Side-chain replacements in an antibody Fv against a bacterial DUF4911 domain-containing protein

The target, a bacterial DUF4911 domain-containing protein or one domain of it: MEKTKRFIMSREGIGFFKAILESYEEVALLTVLDGKRGDIQVIFPVCFEETVDGIIADMARFGIAFQEVADV

The starting Fv: VH: QVQLQQSRAELARPGASVKMSCKASGYTFVGKFYQWVKQRPGQALEWIGYIETSKDNSKNNQKFKDKATLTADKSSSTAYMQLSSLTSDDSAVYYCARSEDLQLYWGQGTTLTVSS VL: DIVLTQSPAILSVTPGDSVSLSCRASQSVDNDVHWYQQRSHESPRLLITYYAYLLSGIPSRFSGNGSGTDFTLNINSVETEDFGMYFCQQNGNDPDTFGGGTKLEIK

Computed backbone of the complex, before any changes:
């Protein structure tokens, strides 16, 4: 069972998020929907939700500009 | 550039309370995480906790639950930490810190001396 | 609380030497280890986050590796500005904790 989260995120934030997600083998897939807008989608198994949410919380603490948006 | 200006050195008696400030400038104050760290001379840094300024949510290290109270004032762009029931073990330099785009910005530190 | 044990406590080297600083966690902290530098009379500076992610503006002679419980900060060809204290921090388990530090000093 998989979950999806969608964000508008800075370019620096996308690079960081992708690098960290890739350091956890097979935790999530980050797809850039619109690079100019910073529109991204992250798809991950439900069993990794806590890990993904922890990274997102850390990004907020690190001052990365992003906003979670509704996935349509 | 984020700049954090901390309040000046404090001298206090055992059992007293002090309230330190950390004034932010250069960037938006609301929606940011302001963390507090204790450092005694020659010792490890100790994480006290943080406050997130949009929701005024704080999270403290349980070690400091009854020692430190973290608050924020949006109108003055200032984060505060109050230390209560002071003892000599509370003598240390206290830093506030905030990150912006993966860069960590520290205040200059506030030295607290607790003497009997 | 997770205890981070840093070794050695003091590391004396000559500029140009390459060094490795150890940080061992009392239990797994996954990848959530961060490295700070603190020079005398200065605020700490974050060098590396998530054990290996080098922050912008930090010289490439710094690198990190490790996983789980054993983490290493490497300094390739130490320069005179590198002398000072180095701390590791974990935030994978509440509460955040710091190691006791390694003092990097000139031989």
């Amino acid at each position: 069972m998989e979950k999806t989260k969608r964000f508008i995120m800075s370019r620096e934030g996308i690079g960081f998020f992708k690098a960290i997600l890739e350091s956890y083998e097979e935790v999530a897939l980050l797809t850039v929907l619109d690079g100019k807008r910073g529109d991204i989608q992250v798809i991950f198994p439900v069993c990794f939700e806590e890990t993904v949410d922890g990274i997102i919380a850390d990004m907020a603490r690190f001052g990365i500009a992003f906003q979670e948006v509704a996935d349509v | 550039q984020v700049q954090l200006q901390q309040s000046r050195a404090e001298l206090a008696r055992p059992g007293a309370s002090v309230k330190m400030s950390c004034k932010a400038s250069g960037y938006t104050f609301v929606g940011k995480f302001y963390q507090w760290v204790k450092q005694r001379p020659g010792q490890a840094l100790e994480w006290i906790g943080y406050i997130e300024t949009s929701k005024d949510n704080s999270k403290n290290n349980q070690k400091f639950k009854d020692k430190a109270t973290l608050t924020a004032d949006k109108s003055s762009s200032t984060a505060y930490m109050q230390l209560s029931s002071l003892t000599s073990d509370d003598s240390a330099v206290y830093y506030c810190a905030r990150s912006e785009d993966l860069q960590l910005y520290w205040g200059q530190g506030t030295t607290l001396t607790v003497s009997s | 609380d997770i205890v981070l044990t840093q070794s050695p406590a003091i590391l004396s080297v000559t500029p140009g030497d390459s060094v490795s600083l150890s940080c061992r966690a009392s239990q797994s902290v996954d990848n959530d280890v961060h490295w700070y530098q603190q020079r005398s009379h200065e605020s700490p500076r974050l060098l590396i986050t998530y054990y290996a992610y080098l922050l912008s503006g930090i010289p490439s002679r710094f690198s990190g590796n490790g996983s789980g419980t054993d983490f290493t900060l490497n300094i390739n060809s130490v320069e005179t500005e590198d002398f000072g204290m180095y701390f590791c921090q974990q935030n994978g388990n509440d509460p955040d904790t710091f190691g006791g530090g390694t003092k990097l000093e000139i031989k």

The site comprised a helical stretch bearing Phe16, Ala19, Ile20, Ser23 and Tyr24, another bearing Asp58, Ala60, Arg61 and Phe62, and the adjoining loop residues Gly63 and Ile64. Antibody residues are marked HC (heavy chain) or LC (light chain) and numbered sequentially along each chain; unmarked residues belong to the target.

Nothing was measured, and all structures and effects described here came from a prediction model. Each variant was built on and compared with the reference, the best design up to that point.

1. Replacing HC phenylalanine 33 with tyrosine was computed to be neutral. Either ring, in CDR-H1, lay against Ala60 and Arg61, and the added hydroxyl found no evident partner. The starting design remained the reference.

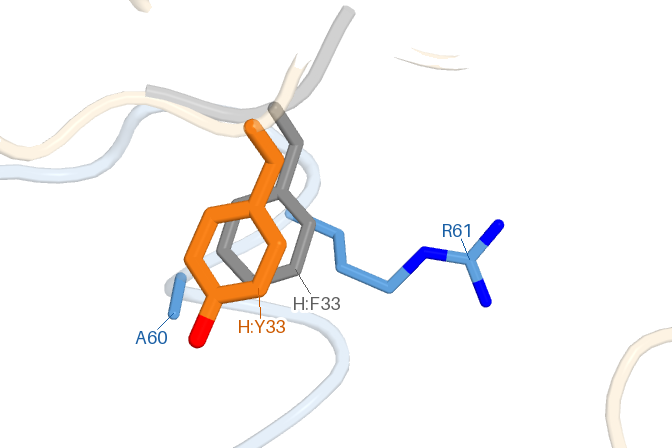
HC phenylalanine 33 to tyrosine beside Ala60 and Arg61, with the old side chain gray, the new one orange and target residues blue. Dashes in these pictures mark polar contacts in a single prediction; some don't hold up in repeat predictions, and the text doesn't count them.

2. For HC tyrosine 50 to arginine with LC tyrosine 53 to arginine, the predicted effect was negative. The model could not place this variant reliably. HC Tyr50 had rested against Arg61, and LC Tyr53 had covered Phe16, Ala19 and Ile20. Putting positive charge beside an arginine or over a nonpolar patch could each have been costly.

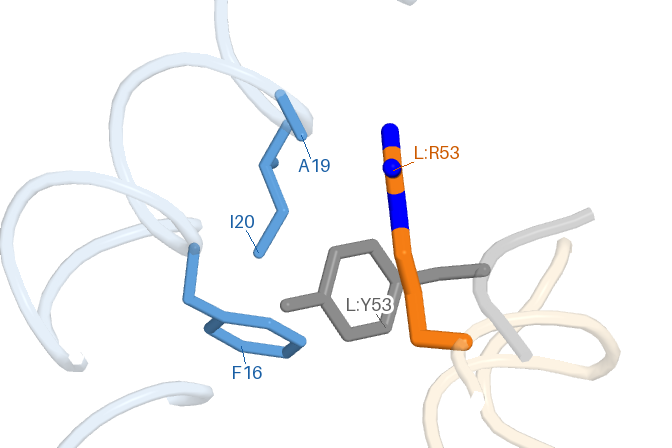
LC tyrosine 53 to arginine, with Phe16, Ala19 and Ile20.

3. HC aspartate 101 to asparagine and LC tyrosine 53 to isoleucine together made little predicted difference, and neither was kept. The pose shifted, and the smaller LC Ile53 reached only Phe16. HC Asn101 merely grazed Gly63 and Ala65, without the former backbone hydrogen bond to Gly63, and HC Ser99 and HC Leu102 left Phe62. New contacts from HC Phe33 to Ala57 and HC Gln35 to Arg61 may have compensated.

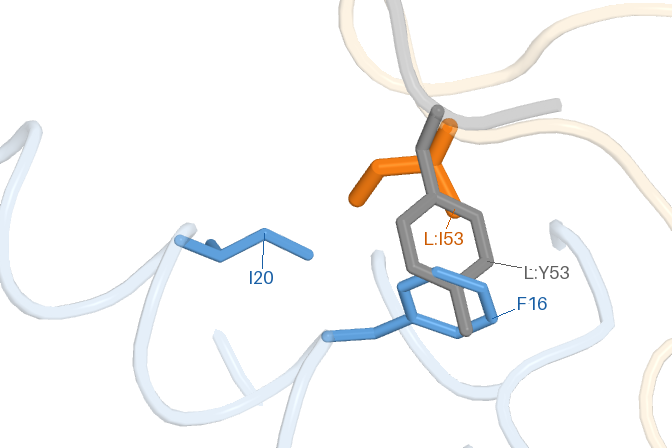
LC tyrosine 53 to isoleucine near Phe16 and Ile20, with the old binder superposed on the new pose.

4. Combining HC tyrosine 50 to valine with HC aspartate 101 to arginine was computed to be unfavorable. No dependable pose emerged. Valine was probably too short to replace the ring against Arg61, while arginine added bulk where CDR-H3 met the Gly63 backbone. Both variants lacking HC Tyr50 had now fared worse, although neither isolated that loss.

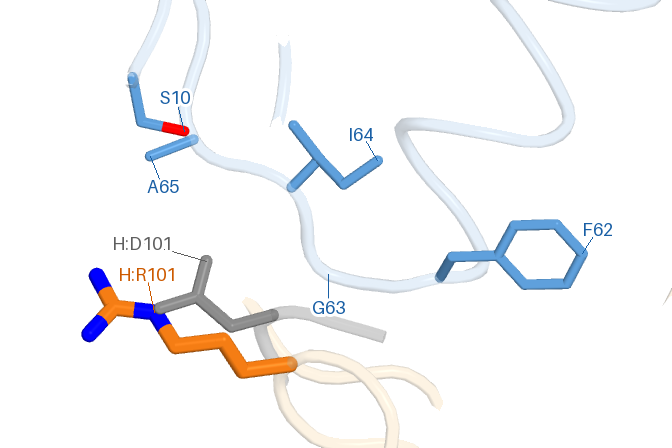
HC aspartate 101 to arginine, overlaid on the earlier pose, with Ser10, Phe62, Gly63, Ile64 and Ala65.

5. The predicted effect of HC aspartate 101 to asparagine with LC asparagine 31 to arginine was positive, and this variant became the reference. The contacts did not explain the gain. LC Asn31 had hydrogen-bonded to Ser23 and touched Tyr24, whereas the arginine only brushed Ser23. HC Asn101 made slight contact with Gly63, and LC Tyr53 lost Ile20. A less negative binder may have suited this acidic target, but the credit could not be divided.

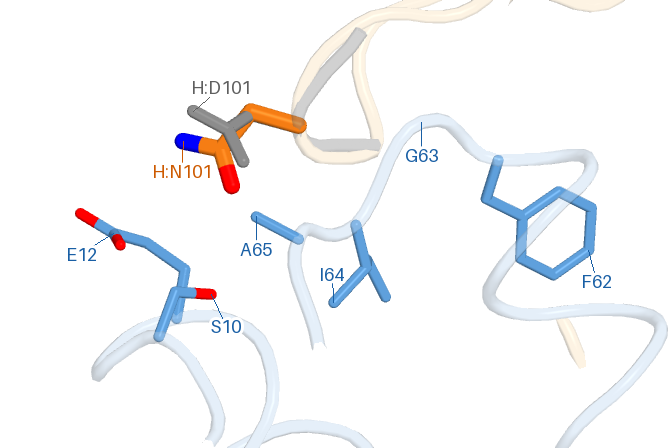
HC aspartate 101 to asparagine among Ser10, Glu12, Phe62, Gly63, Ile64 and Ala65.

6. HC leucine 102 to valine, paired with LC aspartate 30 to isoleucine, was computed to be unfavorable. Locally, little looked amiss: the valine kept the leucine's contact with Ile64, reached Phe16 and formed a backbone hydrogen bond with Phe62, while LC position 30 had no steady partner in either form. Elsewhere, LC Arg31 gained a salt bridge to Glu25 and LC Thr49 settled against Phe16. However, LC Asn91 lost its hydrogen bond to Asp58, which may have outweighed these gains.

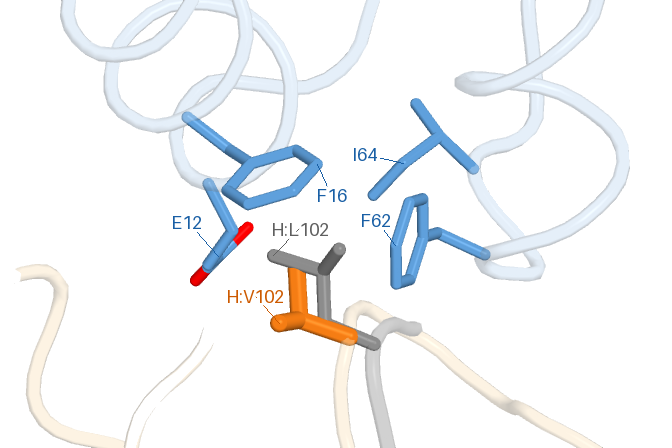
HC leucine 102 to valine, with Glu12, Phe16, Phe62 and Ile64.

7. With LC threonine 49 to aspartate and LC aspartate 96 to arginine, the predicted effect was strongly negative. The binding mode became uncertain. LC Asp96 in CDR-L3 had formed a salt bridge with Arg61, so reversing its charge presumably turned attraction into repulsion. The framework replacement could also have hurt, since it put a carboxylate where LC Thr49 had lightly touched Phe16 and Phe62.

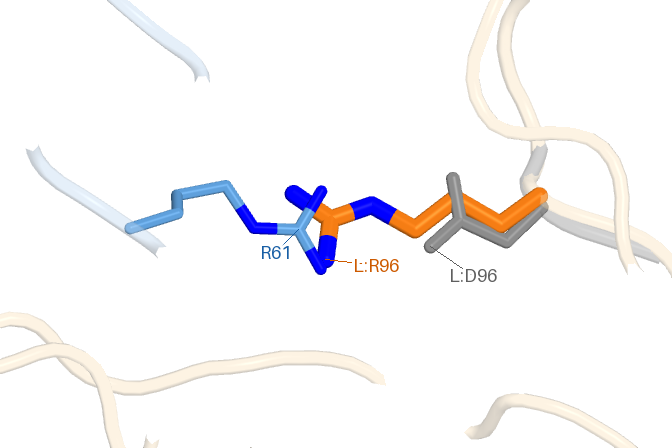
LC aspartate 96 to arginine opposite Arg61, overlaid on the earlier pose.

8. On its own, LC histidine 34 to valine was computed to be highly unfavorable. The histidine, in CDR-L1, had lain against Phe62, and without it the model found no convincing arrangement. A short, branched side chain probably could not supply the reach or flat face of the imidazole.

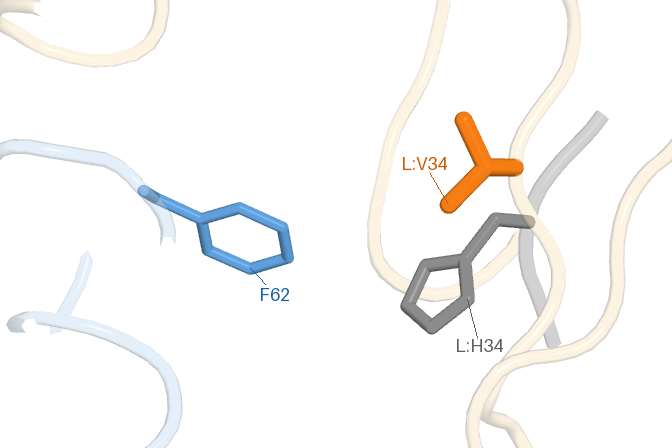
LC histidine 34 to valine beside Phe62.

9. LC asparagine 91 to phenylalanine had a positive predicted effect and was carried into a new reference. The hydrogen bond to Asp58 gave way to a ring lying against both Asp58 and Phe62. LC Thr49 also closed on Phe16, and LC Tyr53 regained Ile20. Extra nonpolar burial around Phe62 apparently more than repaid the lost polar contact.

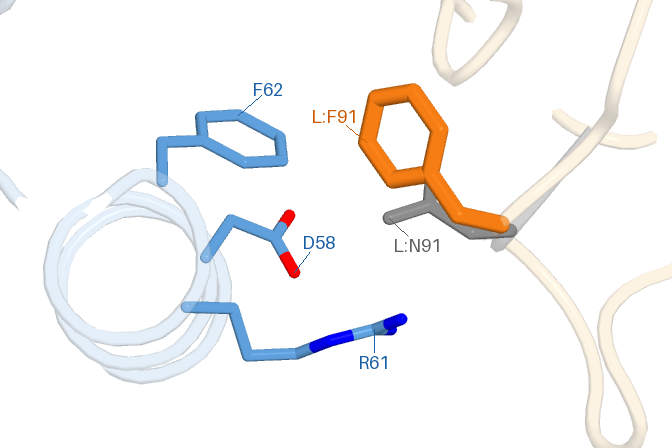
LC asparagine 91 to phenylalanine, with Asp58, Arg61 and Phe62.

10. HC phenylalanine 33 to tyrosine, tried in this new background, left the prediction essentially unchanged and was not retained. The ring again met Ala60 and Arg61, suggesting that the hydroxyl was tolerated but added nothing.

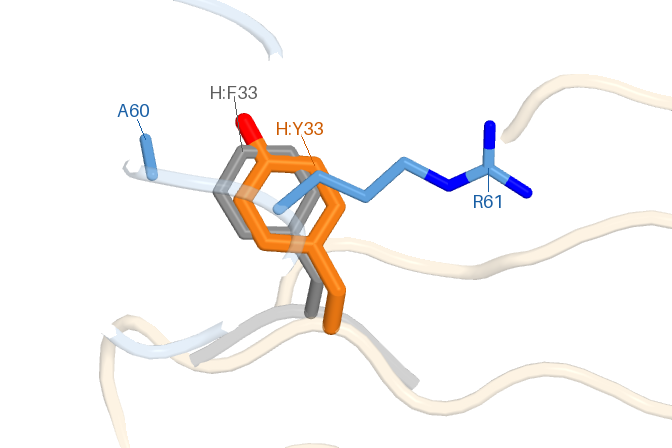
HC phenylalanine 33 to tyrosine next to Ala60 and Arg61.

11. The combination of HC asparagine 101 to glycine and LC tyrosine 53 to asparagine was computed to be very unfavorable. The complex could not be modelled with confidence. In the reference, HC Asn101 touched Glu12 and made a backbone hydrogen bond with Gly63, and glycine may have loosened that loop. Meanwhile, a small polar amide was a poor chemical match for Phe16, Ala19 and Ile20, which LC Tyr53 had covered.

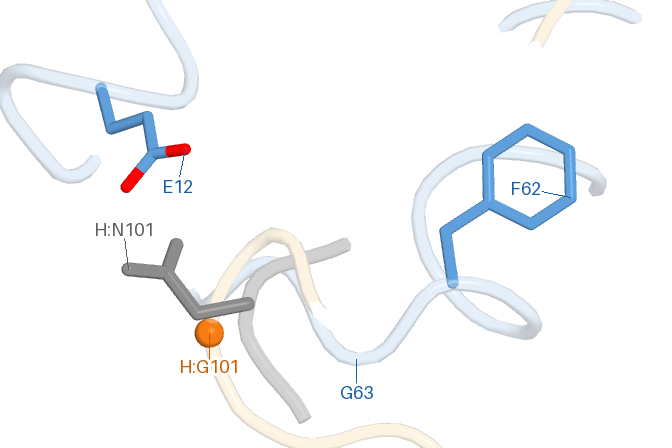
HC asparagine 101 to glycine, overlaid on the earlier pose, with Glu12, Phe62 and Gly63.

12. For LC aspartate 32 to arginine with LC alanine 52 to phenylalanine, the predicted effect was strongly positive, and both entered the reference. LC Asp32 had sat close to the like-charged Asp58, and the arginine formed a salt bridge there instead. LC Ala52 had lacked a steady contact, whereas the phenylalanine reached Ile20 and Ser23. LC Tyr53 gave up Ile20, and LC Asp30 lost a hydrogen bond to Tyr24. Charge complementarity and added packing both plausibly helped, though they were not tested separately.

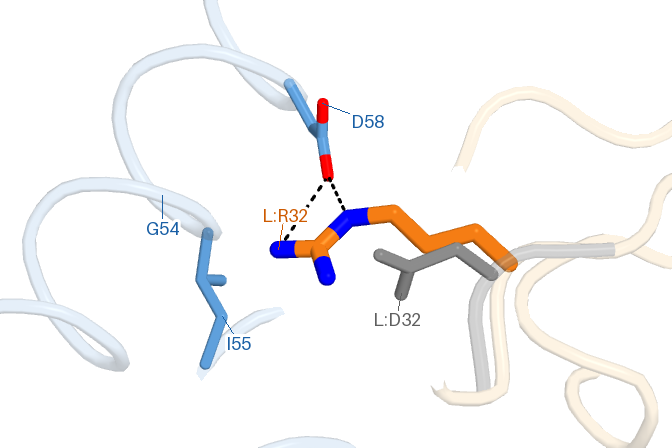
LC aspartate 32 to arginine, with Gly54, Ile55 and Asp58.

13. HC asparagine 57 to serine with LC tyrosine 53 to phenylalanine was computed to be neutral, so the reference stood. Neither side chain at HC position 57 engaged the target steadily. LC Phe53 preserved the contacts with Phe16 and Ala19, implying that the hydroxyl was dispensable. LC Asp30 recovered its hydrogen bond to Tyr24 and LC Phe52 reached Ala19, without evident benefit.

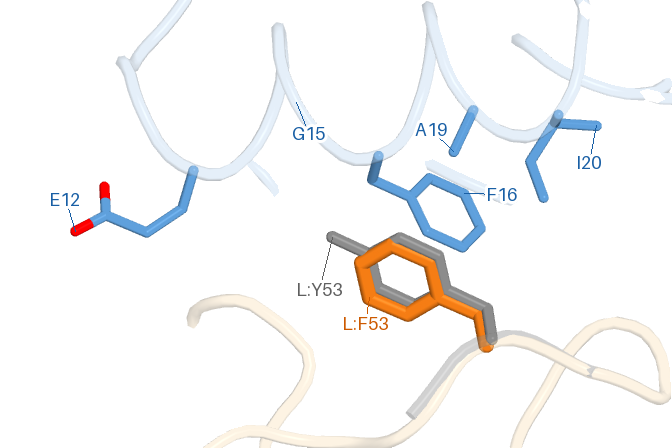
LC tyrosine 53 to phenylalanine near Glu12, Gly15, Phe16, Ala19 and Ile20.

14. The predicted effect of HC lysine 32 to glutamate with HC glutamate 100 to aspartate was negligible, and neither was adopted. HC position 32 had no stable partner, and either acid at HC position 100 only skimmed Phe62 and Gly63. Both were probably too peripheral to matter, as was a new contact between HC Val30 and Ala65.

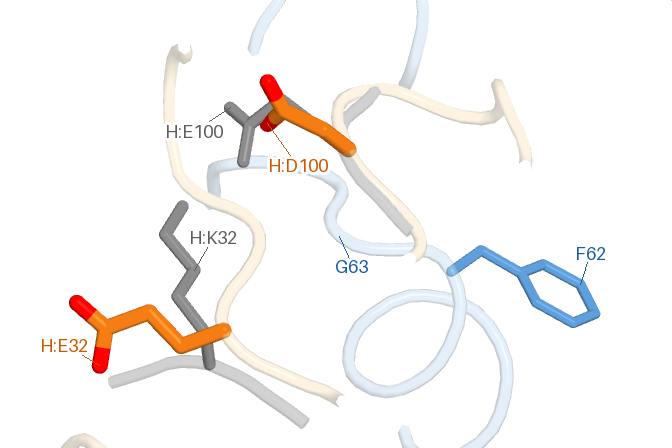
HC glutamate 100 to aspartate and HC lysine 32 to glutamate, with Phe62 and Gly63.

15. HC leucine 104 to glutamine with LC tyrosine 53 to phenylalanine produced no appreciable computed change. HC position 104 made no lasting target contact before or after. LC Phe53 again lay against Phe16 and Ala19, with the same neighboring gains as in variant 13, and the reference was kept.

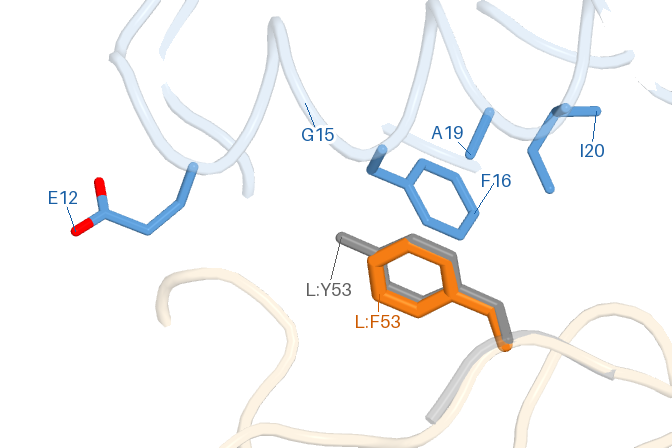
LC tyrosine 53 to phenylalanine, shown with Glu12, Gly15, Phe16, Ala19 and Ile20.

The best design overall was variant 12, which was predicted to be far better than the start and had a confidently modelled interface. It carried HC Asn101, LC Arg31, LC Arg32, LC Phe52 and LC Phe91.

Its sequence: VH: QVQLQQSRAELARPGASVKMSCKASGYTFVGKFYQWVKQRPGQALEWIGYIETSKDNSKNNQKFKDKATLTADKSSSTAYMQLSSLTSDDSAVYYCARSENLQLYWGQGTTLTVSS VL: DIVLTQSPAILSVTPGDSVSLSCRASQSVDRRVHWYQQRSHESPRLLITYYFYLLSGIPSRFSGNGSGTDFTLNINSVETEDFGMYFCQQFGNDPDTFGGGTKLEIK

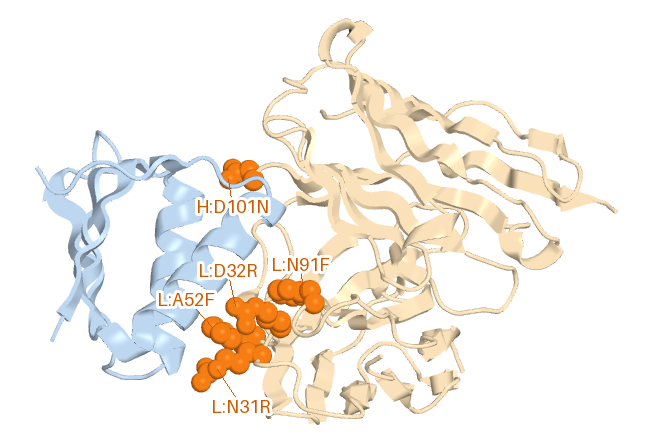
The final complex, with the target pale blue, the binder pale orange and side chains differing from the start as orange spheres.

The predictions favored a binder that surrounded Phe62 and covered the Phe16, Ala19 and Ile20 patch with rings and nonpolar groups. LC His34 and LC Phe91 had the clearest support, from single replacements, and were joined at Phe62 by HC Leu102 and LC Tyr50, which also hydrogen-bonded to Asp58. The patch suited aromatic side chains at LC positions 50, 52 and 53, with tyrosine or phenylalanine serving at 53.

Around this core, the favored arrangement matched each charge: LC Arg32 opposite Asp58, and LC Asp96 opposite Arg61, which was flanked by HC Phe33 and HC Tyr50. At the edges of the final model, HC Asn101 hydrogen-bonded to Glu12 and the Gly63 backbone, and LC Arg31 to Ser23. The predictions argued against shrinking LC His34 to valine and, less directly because those replacements came in pairs, against removing HC Tyr50, placing like charges near Asp58 or Arg61, and putting charged or small polar side chains against Phe16.